# Shaping a minibinder against a NIPSNAP domain

The target, a NIPSNAP domain-containing protein from Acidimicrobiia: MSHLYEFRDYHFNGDFDAYKEWWKEGLAVLGARMDVLGVWFDCGIPARISGADPMPLPHGSANVTWVIRWDDLAQRDQTWEALQDNEEWIACAERHPGFEGYQHMSVRFLEQL

The starting design, an 87-residue minibinder: GVAKLKERLQSIKDFLRRKLEENGGEVILTPAEMKETQDQLKEIIAEARKYADSDEAKDILSQARKLAAVLAFPDSDSLKSFLERYQ

Modelled complex:
Amino acid sequence: MSHLYEFRDYHFNGDFDAYKEWWKEGLAVLGARMDVLGVWFDCGIPARISGADPMPLPHGSANVTWVIRWDDLAQRDQTWEALQDNEEWIACAERHPGFEGYQHMSVRFLEQL
Amino acid sequence: GVAKLKERLQSIKDFLRRKLEENGGEVILTPAEMKETQDQLKEIIAEARKYADSDEAKDILSQARKLAAVLAFPDSDSLKSFLERYQ
Repeated sequence: MSHLYEFRDYHFNGDFDAYKEWWKEGLAVLGARMDVLGVWFDCGIPARISGADPMPLPHGSANVTWVIRWDDLAQRDQTWEALQDNEEWIACAERHPGFEGYQHMSVRFLEQL
Repeated sequence: GVAKLKERLQSIKDFLRRKLEENGGEVILTPAEMKETQDQLKEIIAEARKYADSDEAKDILSQARKLAAVLAFPDSDSLKSFLERYQ
């Protein structure tokens, strides 16, 4: 059965250490409700780009990527909708280190080969 | 009072609706706009808690907290759904 994959790519330039720490709680809360395959953070190795750079400096490529596996778009939409009423998620979000840190955010929906 | 808090929350919702409409259904806010929205929501949440016995203040608190959670990981569909539910 084919799955839907949601790739979320962010560039966060606020307090990155605080953001990574917050993500430990975020991953626990979200991972209980979603099939989160991973969360990855920039490790300081410069990106290597061939051809035209679609996200040139100063904003740069994403420095956080996380991936969620879904049965389909309906499951994905229903789960995100239900999170709006989830007290654990709401409280977790209140501890977020600051929305102004996000320079760009993108969401892609992909199929596995 | 509580009526002023309701007006402030409505102002944020109206602002976000306008941004969605202006951007073809996508939530596109500058870092400054995101900070201002976050700061206003934090103030509304803190002030609404002072009126804990008011059902209206409890509703304002609930909406503001949910909206802040939606904005933690902005998603145009989630924001649109919130704004339709809490017009």

The site combined an aromatic pocket, lined by the target's Tyr10, Trp22, Trp23, Trp66 and Trp89, with a rim that carried the exposed Phe99 and many charged residues. The binder's second helix faced the target's Phe99 and Glu100, and its third lay against Gln84, Asp85, Ile90 and Glu94. The binder's following loop reached into the pocket, while its fourth helix passed the target's Glu81 and Asp85.

All structures and binding outcomes here were computational estimates, and none was measured. Each trial was built on, and compared with, the current lead, initially the starting design.

## The third helix and its neighbours

Trial 1 introduced K66E/L71I/A72V. The binder's Lys66 had formed a salt bridge with the target's Asp85, Leu71 had rested on Phe99, and Ala72 had touched Ala93 while hydrogen-bonding through its backbone to Tyr102. The combination was predicted to be strongly deleterious. Glu66 could not keep the salt bridge, Ile71 had no stable contact, and Val72 traded its former partners for the target's Phe99. The binder's Arg85 also lost its salt bridge. Charge reversal and branched side chains may both have contributed.

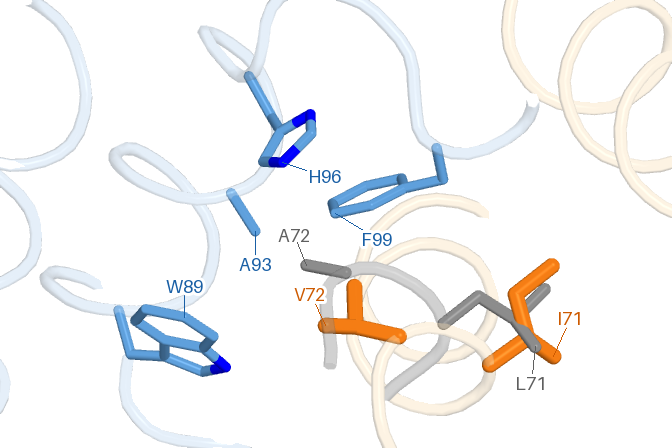
A72V and L71I near the target's Trp89, Ala93, His96 and Phe99, with old side chains gray, new ones orange and target residues blue. Only one of the repeated predictions is pictured each time, with dashes for its possible hydrogen bonds; some don't hold up in repeat predictions, and the text doesn't count them.

Trial 2 made the change F82A in the fourth helix, where the binder's Phe82 had only grazed the target's Gln84. The prediction was deleterious. Ala82 was equally peripheral, but contacts shifted elsewhere, and the binder's Asp75 lost its salt bridge to the target's Arg76. The ring may have supported the binder's own structure.

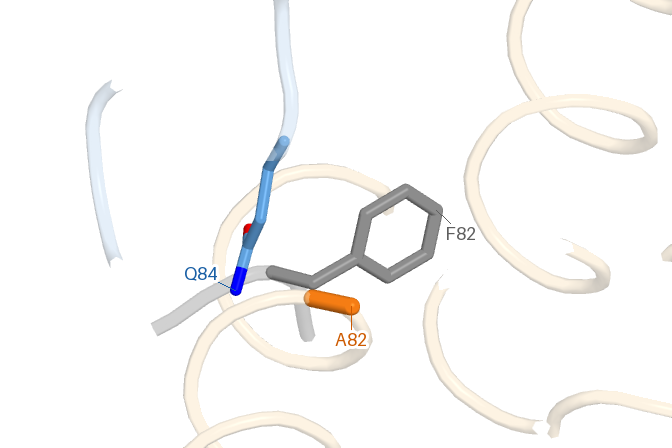
F82A beside the target's Gln84.

In trial 3, R65K replaced a binder arginine that had formed salt bridges with the target's Glu87 and Glu94 and leaned on Ile90. This too was predicted to be deleterious. Lys65 still touched the target's Ile90 and Glu94, but the salt bridges were gone. Arginine's longer reach and broad guanidinium group probably suited these glutamates better.

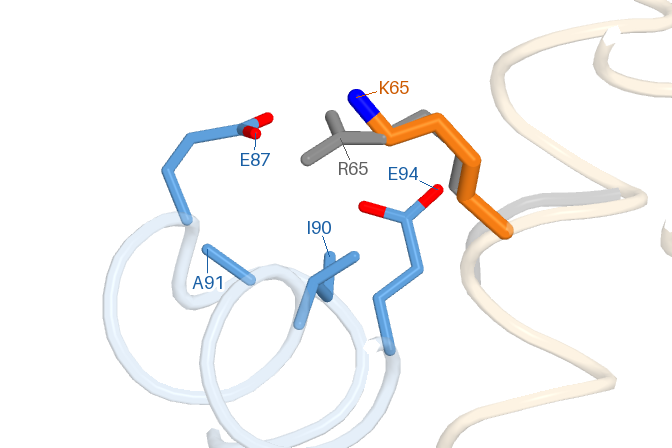
R65K among the target's Glu87, Ile90, Ala91 and Glu94.

Trial 4 tested L71Y, at the binder leucine resting on the target's Phe99. The change was predicted to be neutral, and the lead kept leucine. Tyr71 met the same ring, suggesting that there was room for an aromatic side chain but little to gain.

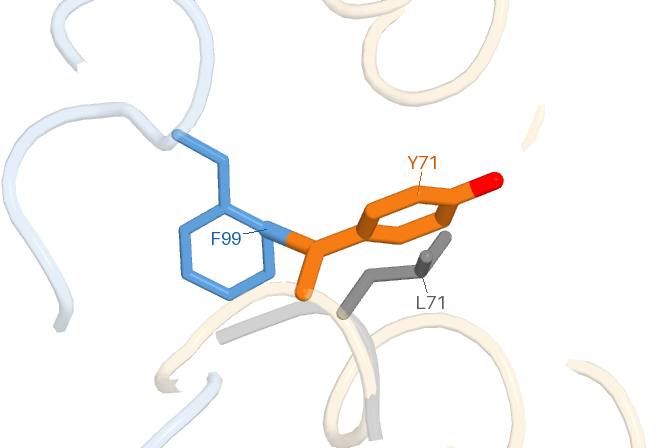
L71Y next to the target's Phe99.

Trial 5 combined A69I/V70M/R85K. The binder's Ala69 had contacted the target's Ile90, Val70 had touched Gln84, and Arg85 had paired with Asp85. Together the changes were predicted to be deleterious. Met70 and Lys85 kept those partners, and Ile69 spread onto the target's Trp89, Ala93 and Phe99. However, the binder's Phe73 lost touch with the pocket's Tyr10 and Trp23. Added bulk may have unseated the loop, though no single change could be blamed.

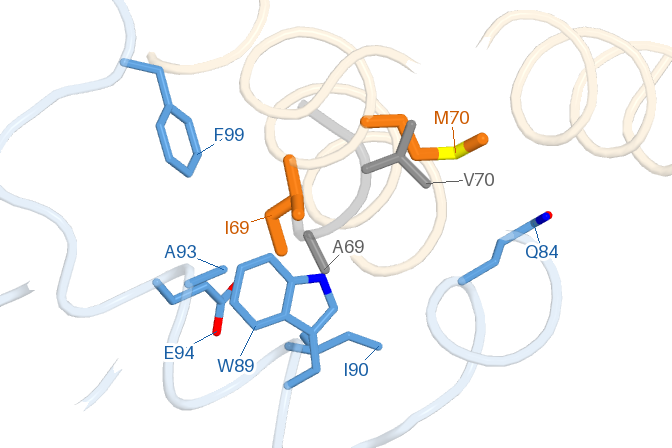
A69I and V70M facing the target's Gln84, Trp89, Ile90, Ala93 and Phe99.

Trial 6, A69G, removed the binder methyl group that had touched the target's Ile90. It was predicted to be beneficial, and this design became the current lead. Gly69 made a backbone hydrogen bond to the target's Trp89. Glycine usually costs helix stability, but here it probably allowed a closer approach.

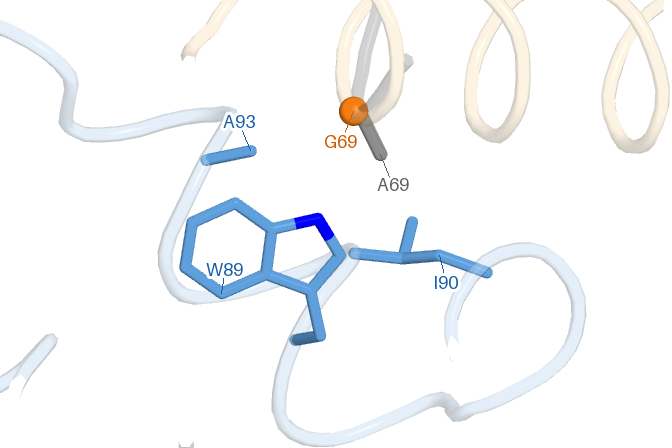
A69G beside the target's Trp89, Ile90 and Ala93.

Trial 7 brought M34Y/V70N/A72T. The binder's Met34 had lain against the target's Phe99 and Val70 against Gln84, while Ala72 had nestled among Ala93, His96 and Phe99 with its backbone bonded to Tyr102. A strongly deleterious effect was predicted. Tyr34 reached the target's Met105, Asn70 hydrogen-bonded to Gln84, and Thr72 added Trp22 and Trp89 but lost the Tyr102 bond. The binder's Phe73 and Asp75 also lost their links to the target's Arg8, so the new contacts may have come at the expense of the loop's placement.

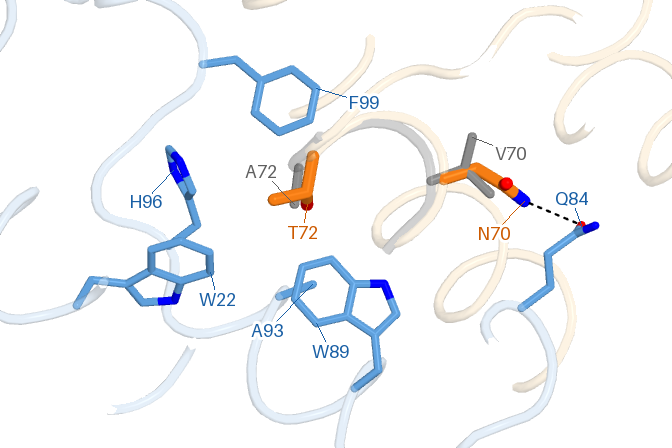
A72T and V70N near the target's Trp22, Gln84, Trp89, Ala93, His96 and Phe99.

In trial 8, A68V enlarged a binder residue that had scarcely reached the target's Ala93 and Phe99. The change was predicted to be beneficial and was carried forward. Val68 settled against the target's Ala93 and Glu94, probably filling space that alanine had left empty.

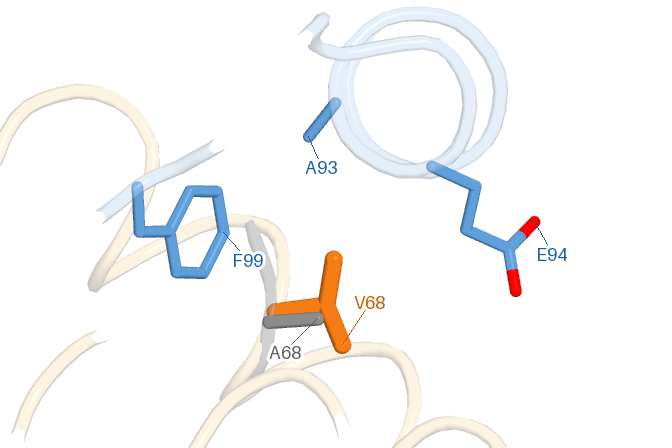
A68V facing the target's Ala93, Glu94 and Phe99.

## The fourth helix and the acidic rim

Trial 9 tried S78N, where the binder's Ser78 had made a backbone hydrogen bond with the target's Gln84. The predicted effect was neutral, so serine stayed. Asn78 kept that bond, hydrogen-bonded further to the same glutamine and touched the target's Trp80. Such polar contacts may do little more than replace bonds to water.

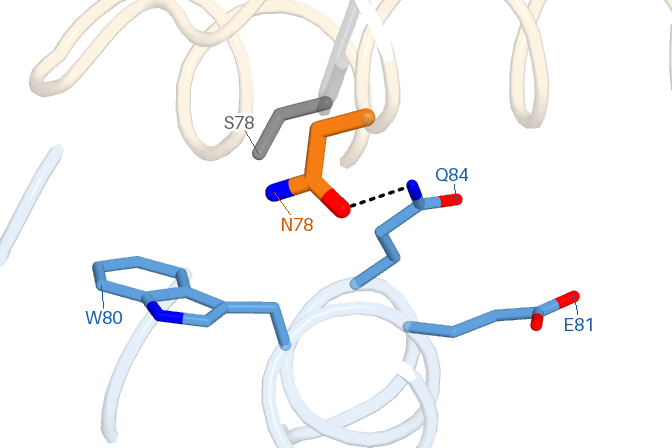
S78N near the target's Trp80, Glu81 and Gln84.

Trial 10, R85M, removed the binder charge that had paired with the target's Asp85. This was predicted to be deleterious. Met85 merely brushed the target's Glu81, and the lost salt bridge was the likely cost.

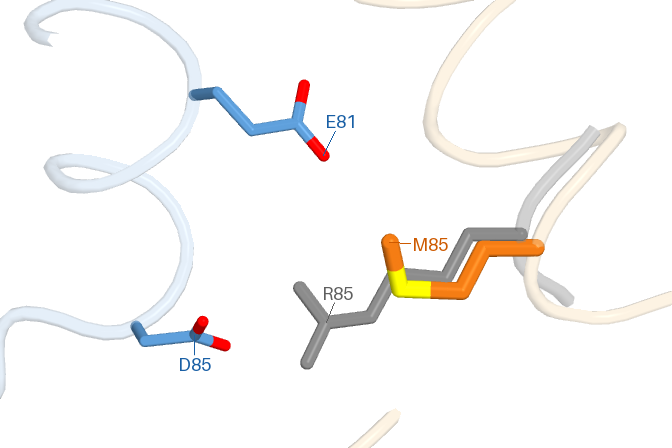
R85M opposite the target's Glu81 and Asp85.

Trial 11 joined R49S/G69N/R85Q. The binder's Arg49 had been marginally in contact with the target's Glu94, Gly69 had bonded to Trp89, and Arg85 had paired with Asp85. The set was predicted to be strongly deleterious. No reliable bound arrangement emerged, so new contacts could not be read. Crowding at binder position 69 and the loss of positive charge were plausible causes.

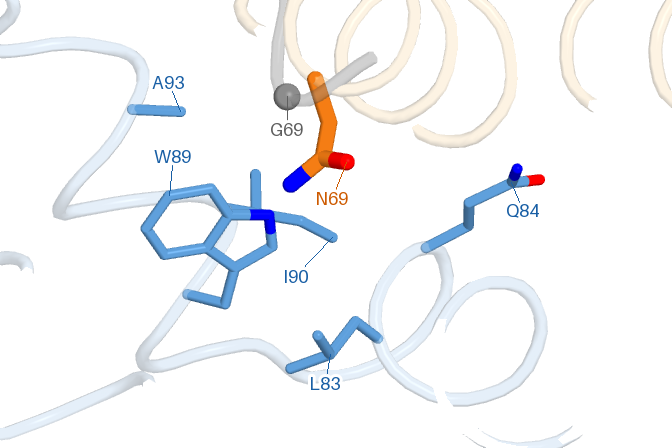
G69N near the target's Gln84, Trp89, Ile90 and Ala93.

## The loop and the aromatic pocket

In trial 12, D75E lengthened the binder aspartate that had formed salt bridges with the target's Arg8 and Arg76. The outcome was predicted to be deleterious. Glu75 kept those bridges but came close to the target's Glu6, and the binder's Ala72 slipped off Ala93. Charge repulsion or a small shift of the loop may have been responsible.

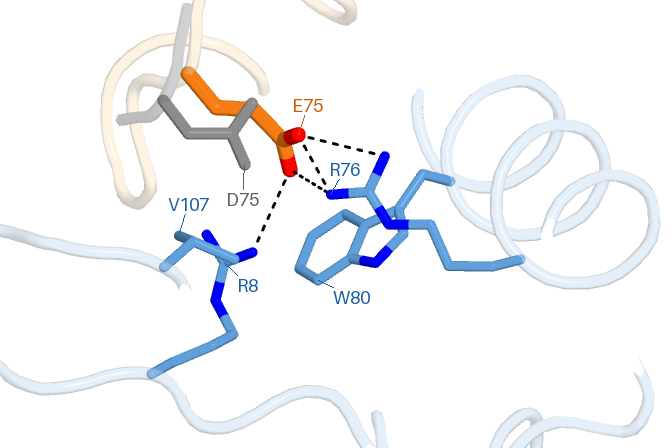
D75E near the target's Arg8, Arg76 and Trp80.

Trial 13 introduced P31A/M34F/F73V. The binder's Pro31 had touched the target's Glu100 and Met34 had touched Phe99, while Phe73 had occupied the pocket with its backbone bonded to Arg8. The combination was predicted to be beneficial, and all three changes entered the current lead. Ala31 kept its partner, and Phe34 contacted the target's Met105 as well as Phe99. Val73 gave up the target's Leu30 and gained Trp80, retaining the other pocket contacts. The binder's Gln38 also gained a hydrogen bond to the target's His96 backbone. A smaller pocket residue and a broader ring outside may have improved the seating, but their contributions were not separated.

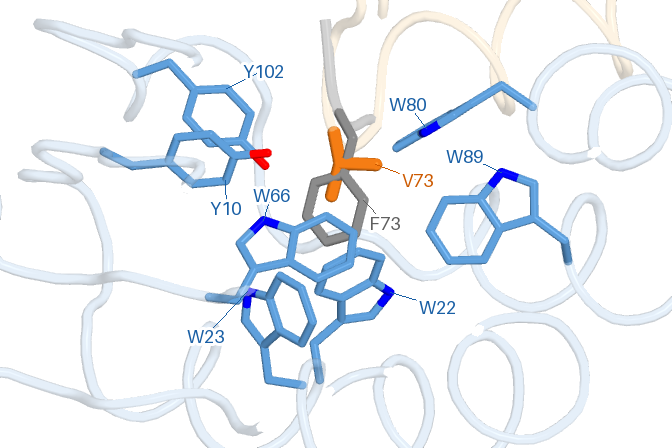
F73V among the target's Tyr10, Trp22, Trp23, Trp66, Trp80 and Trp89.

Trial 14 repeated D75E on this new lead, in which the binder's Asp75 paired with the target's Arg8 and Arg76, touched Trp80 and already lay near Glu6. This time the change was predicted to be neutral, and aspartate was retained. Glu75 lost the target's Arg8, and the binder's Val73 shed some pocket contacts while gaining a backbone bond to Tyr10. The contacts did not clearly explain the milder result, but glutamate offered no advantage in either setting.

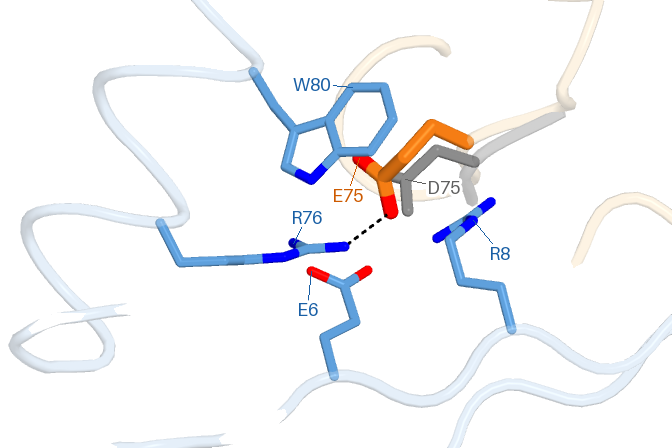
D75E near the target's Glu6, Arg8, Arg76 and Trp80.

## The second helix and the target's Phe99 region

Trial 15 combined A31R/Q38F/L71F. The binder's Ala31 had touched the target's Glu100 and Leu71 had touched Phe99, while Gln38 had hydrogen-bonded to the backbone of His96 and Phe99. The prediction was strongly deleterious. Arg31 bonded to the target's backbone at Asn13 and Glu100, and both new rings met Phe99. Yet the hydrogen bonds from binder position 38 vanished, and Ala72 lost contact with the target's Phe99, perhaps through crowding.

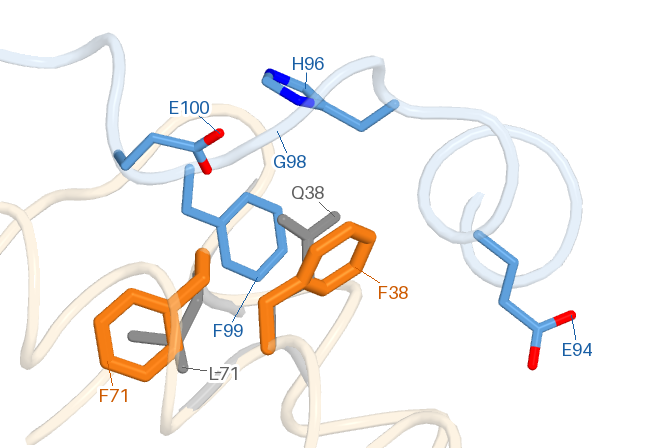
Q38F and L71F around the target's His96, Gly98, Phe99 and Glu100.

Trial 16 made Q38F alone, replacing the same backbone-bonded binder glutamine. It was predicted to be deleterious. Phe38 still lay against the target's Gly98 and Phe99 but could not supply the hydrogen bonds. Their loss probably accounted for part of the previous trial's larger decline.

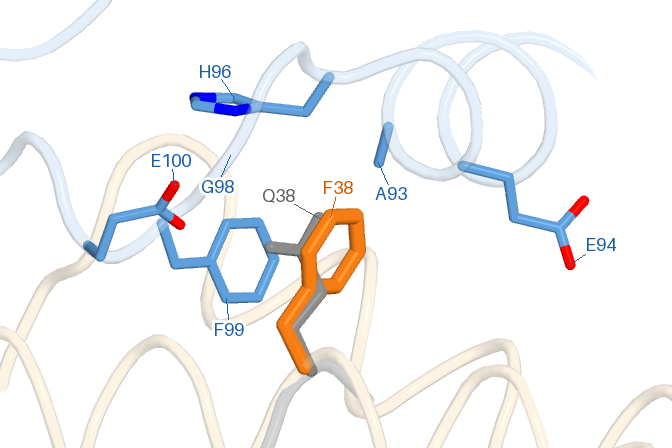
Q38F beside the target's His96, Gly98, Phe99 and Glu100.

Trial 17 exchanged that glutamine for a branched side chain, with Q38I. The change was predicted to be strongly deleterious. Ile38 touched only the target's Phe99, losing the Gly98 contact along with the hydrogen bonds. Both substitutions suggested that this stretch of target backbone needed a polar partner, and isoleucine also covered it less well.

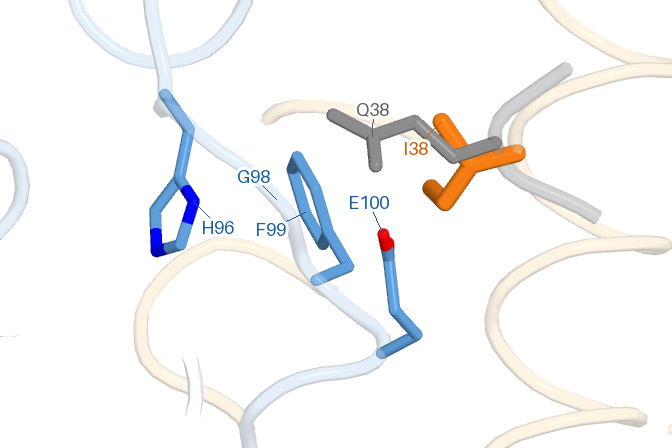
Q38I beside the target's His96, Gly98, Phe99 and Glu100.

## The loop and its flanks

Trial 18 tested D77E. The binder's Asp77 had paired with the target's Arg76 while sitting near the target's own Asp77. The change was predicted to be neutral and was not kept. Glu77 escaped the like charge but hardly reached the arginine, so attraction and repulsion may have faded together. The binder's Val73 also lost its links to the target's Arg8 and Tyr10.

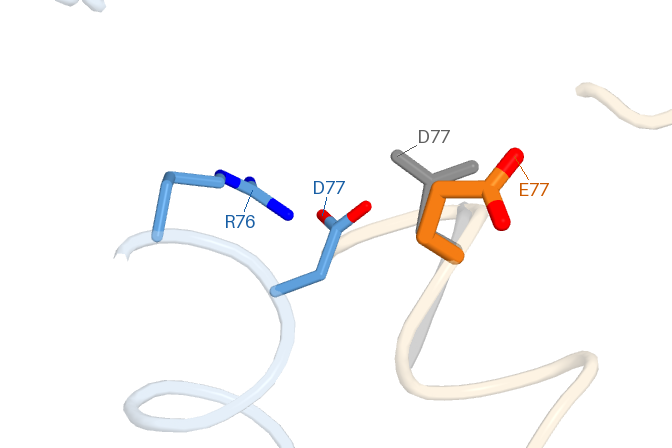
The binder's D77E opposite the target's Arg76 and Asp77.

Trial 19 made V70S/P74D/S78T. The binder's Val70 and Ser78 had both engaged the target's Gln84, while Pro74 had rested on Tyr102 and Met105 with its backbone bonded to Arg8. These changes were predicted to be strongly deleterious. Thr78 kept its backbone bond, but Ser70 and Asp74 were left with only glancing contacts, and the binder's Phe34 lost the target's Met105. Lost nonpolar packing and a less rigid loop were plausible causes, although none of the changes was tested alone.

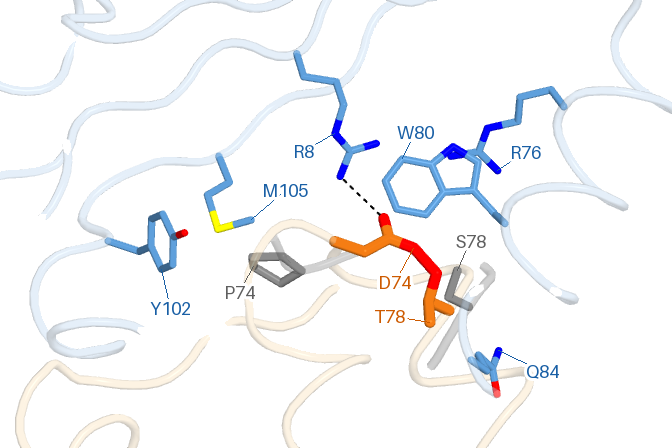
P74D and S78T near the target's Arg8, Trp80, Gln84, Tyr102 and Met105.

## What this target wants from a binder

The best design came from trial 13 and carried P31A/M34F/A68V/A69G/F73V. It had a confidently modelled interface and was predicted to be a large improvement on the start.

Its sequence: GVAKLKERLQSIKDFLRRKLEENGGEVILTAAEFKETQDQLKEIIAEARKYADSDEAKDILSQARKLVGVLAVPDSDSLKSFLERYQ

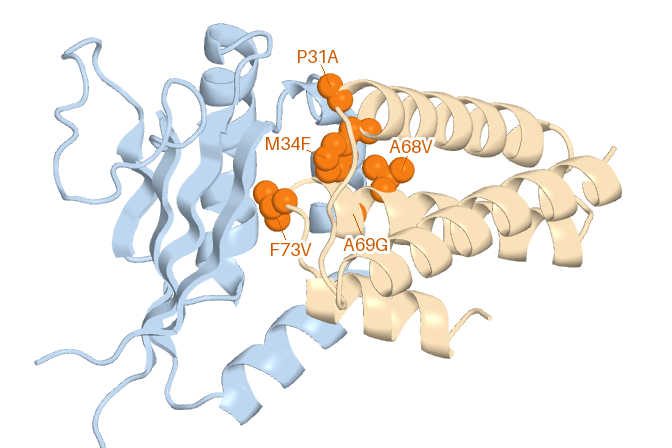
The whole final complex, with the target pale blue, the binder pale orange and side chains that differ from the start as orange spheres.

The predictions favored a closely seated third helix, with glycine at binder position 69 against the target's Trp89 and valine at 68 against Ala93 and Glu94. In the best design, the binder's Ala72, Val73 and Pro74 combined compact nonpolar side chains with backbone hydrogen bonds in and around the pocket. Its Phe34 and Leu71 covered the target's Phe99, and tyrosine was tolerated at 71. Ala31, Phe34 and Val73 were supported only as a group.

Around that core, the predictions favored glutamine at binder position 38 for the target's backbone, arginine at 65 for Glu87 and Glu94, a positive charge at 85 for Asp85, and aspartate at 75 for Arg8 and Arg76. They argued against nonpolar residues at 38, lysine at 65 and trimming Phe82 to alanine. Larger residues at binder positions 69 and 72, or acids at 66 and 74, also looked worth avoiding, though that evidence came only from combined changes.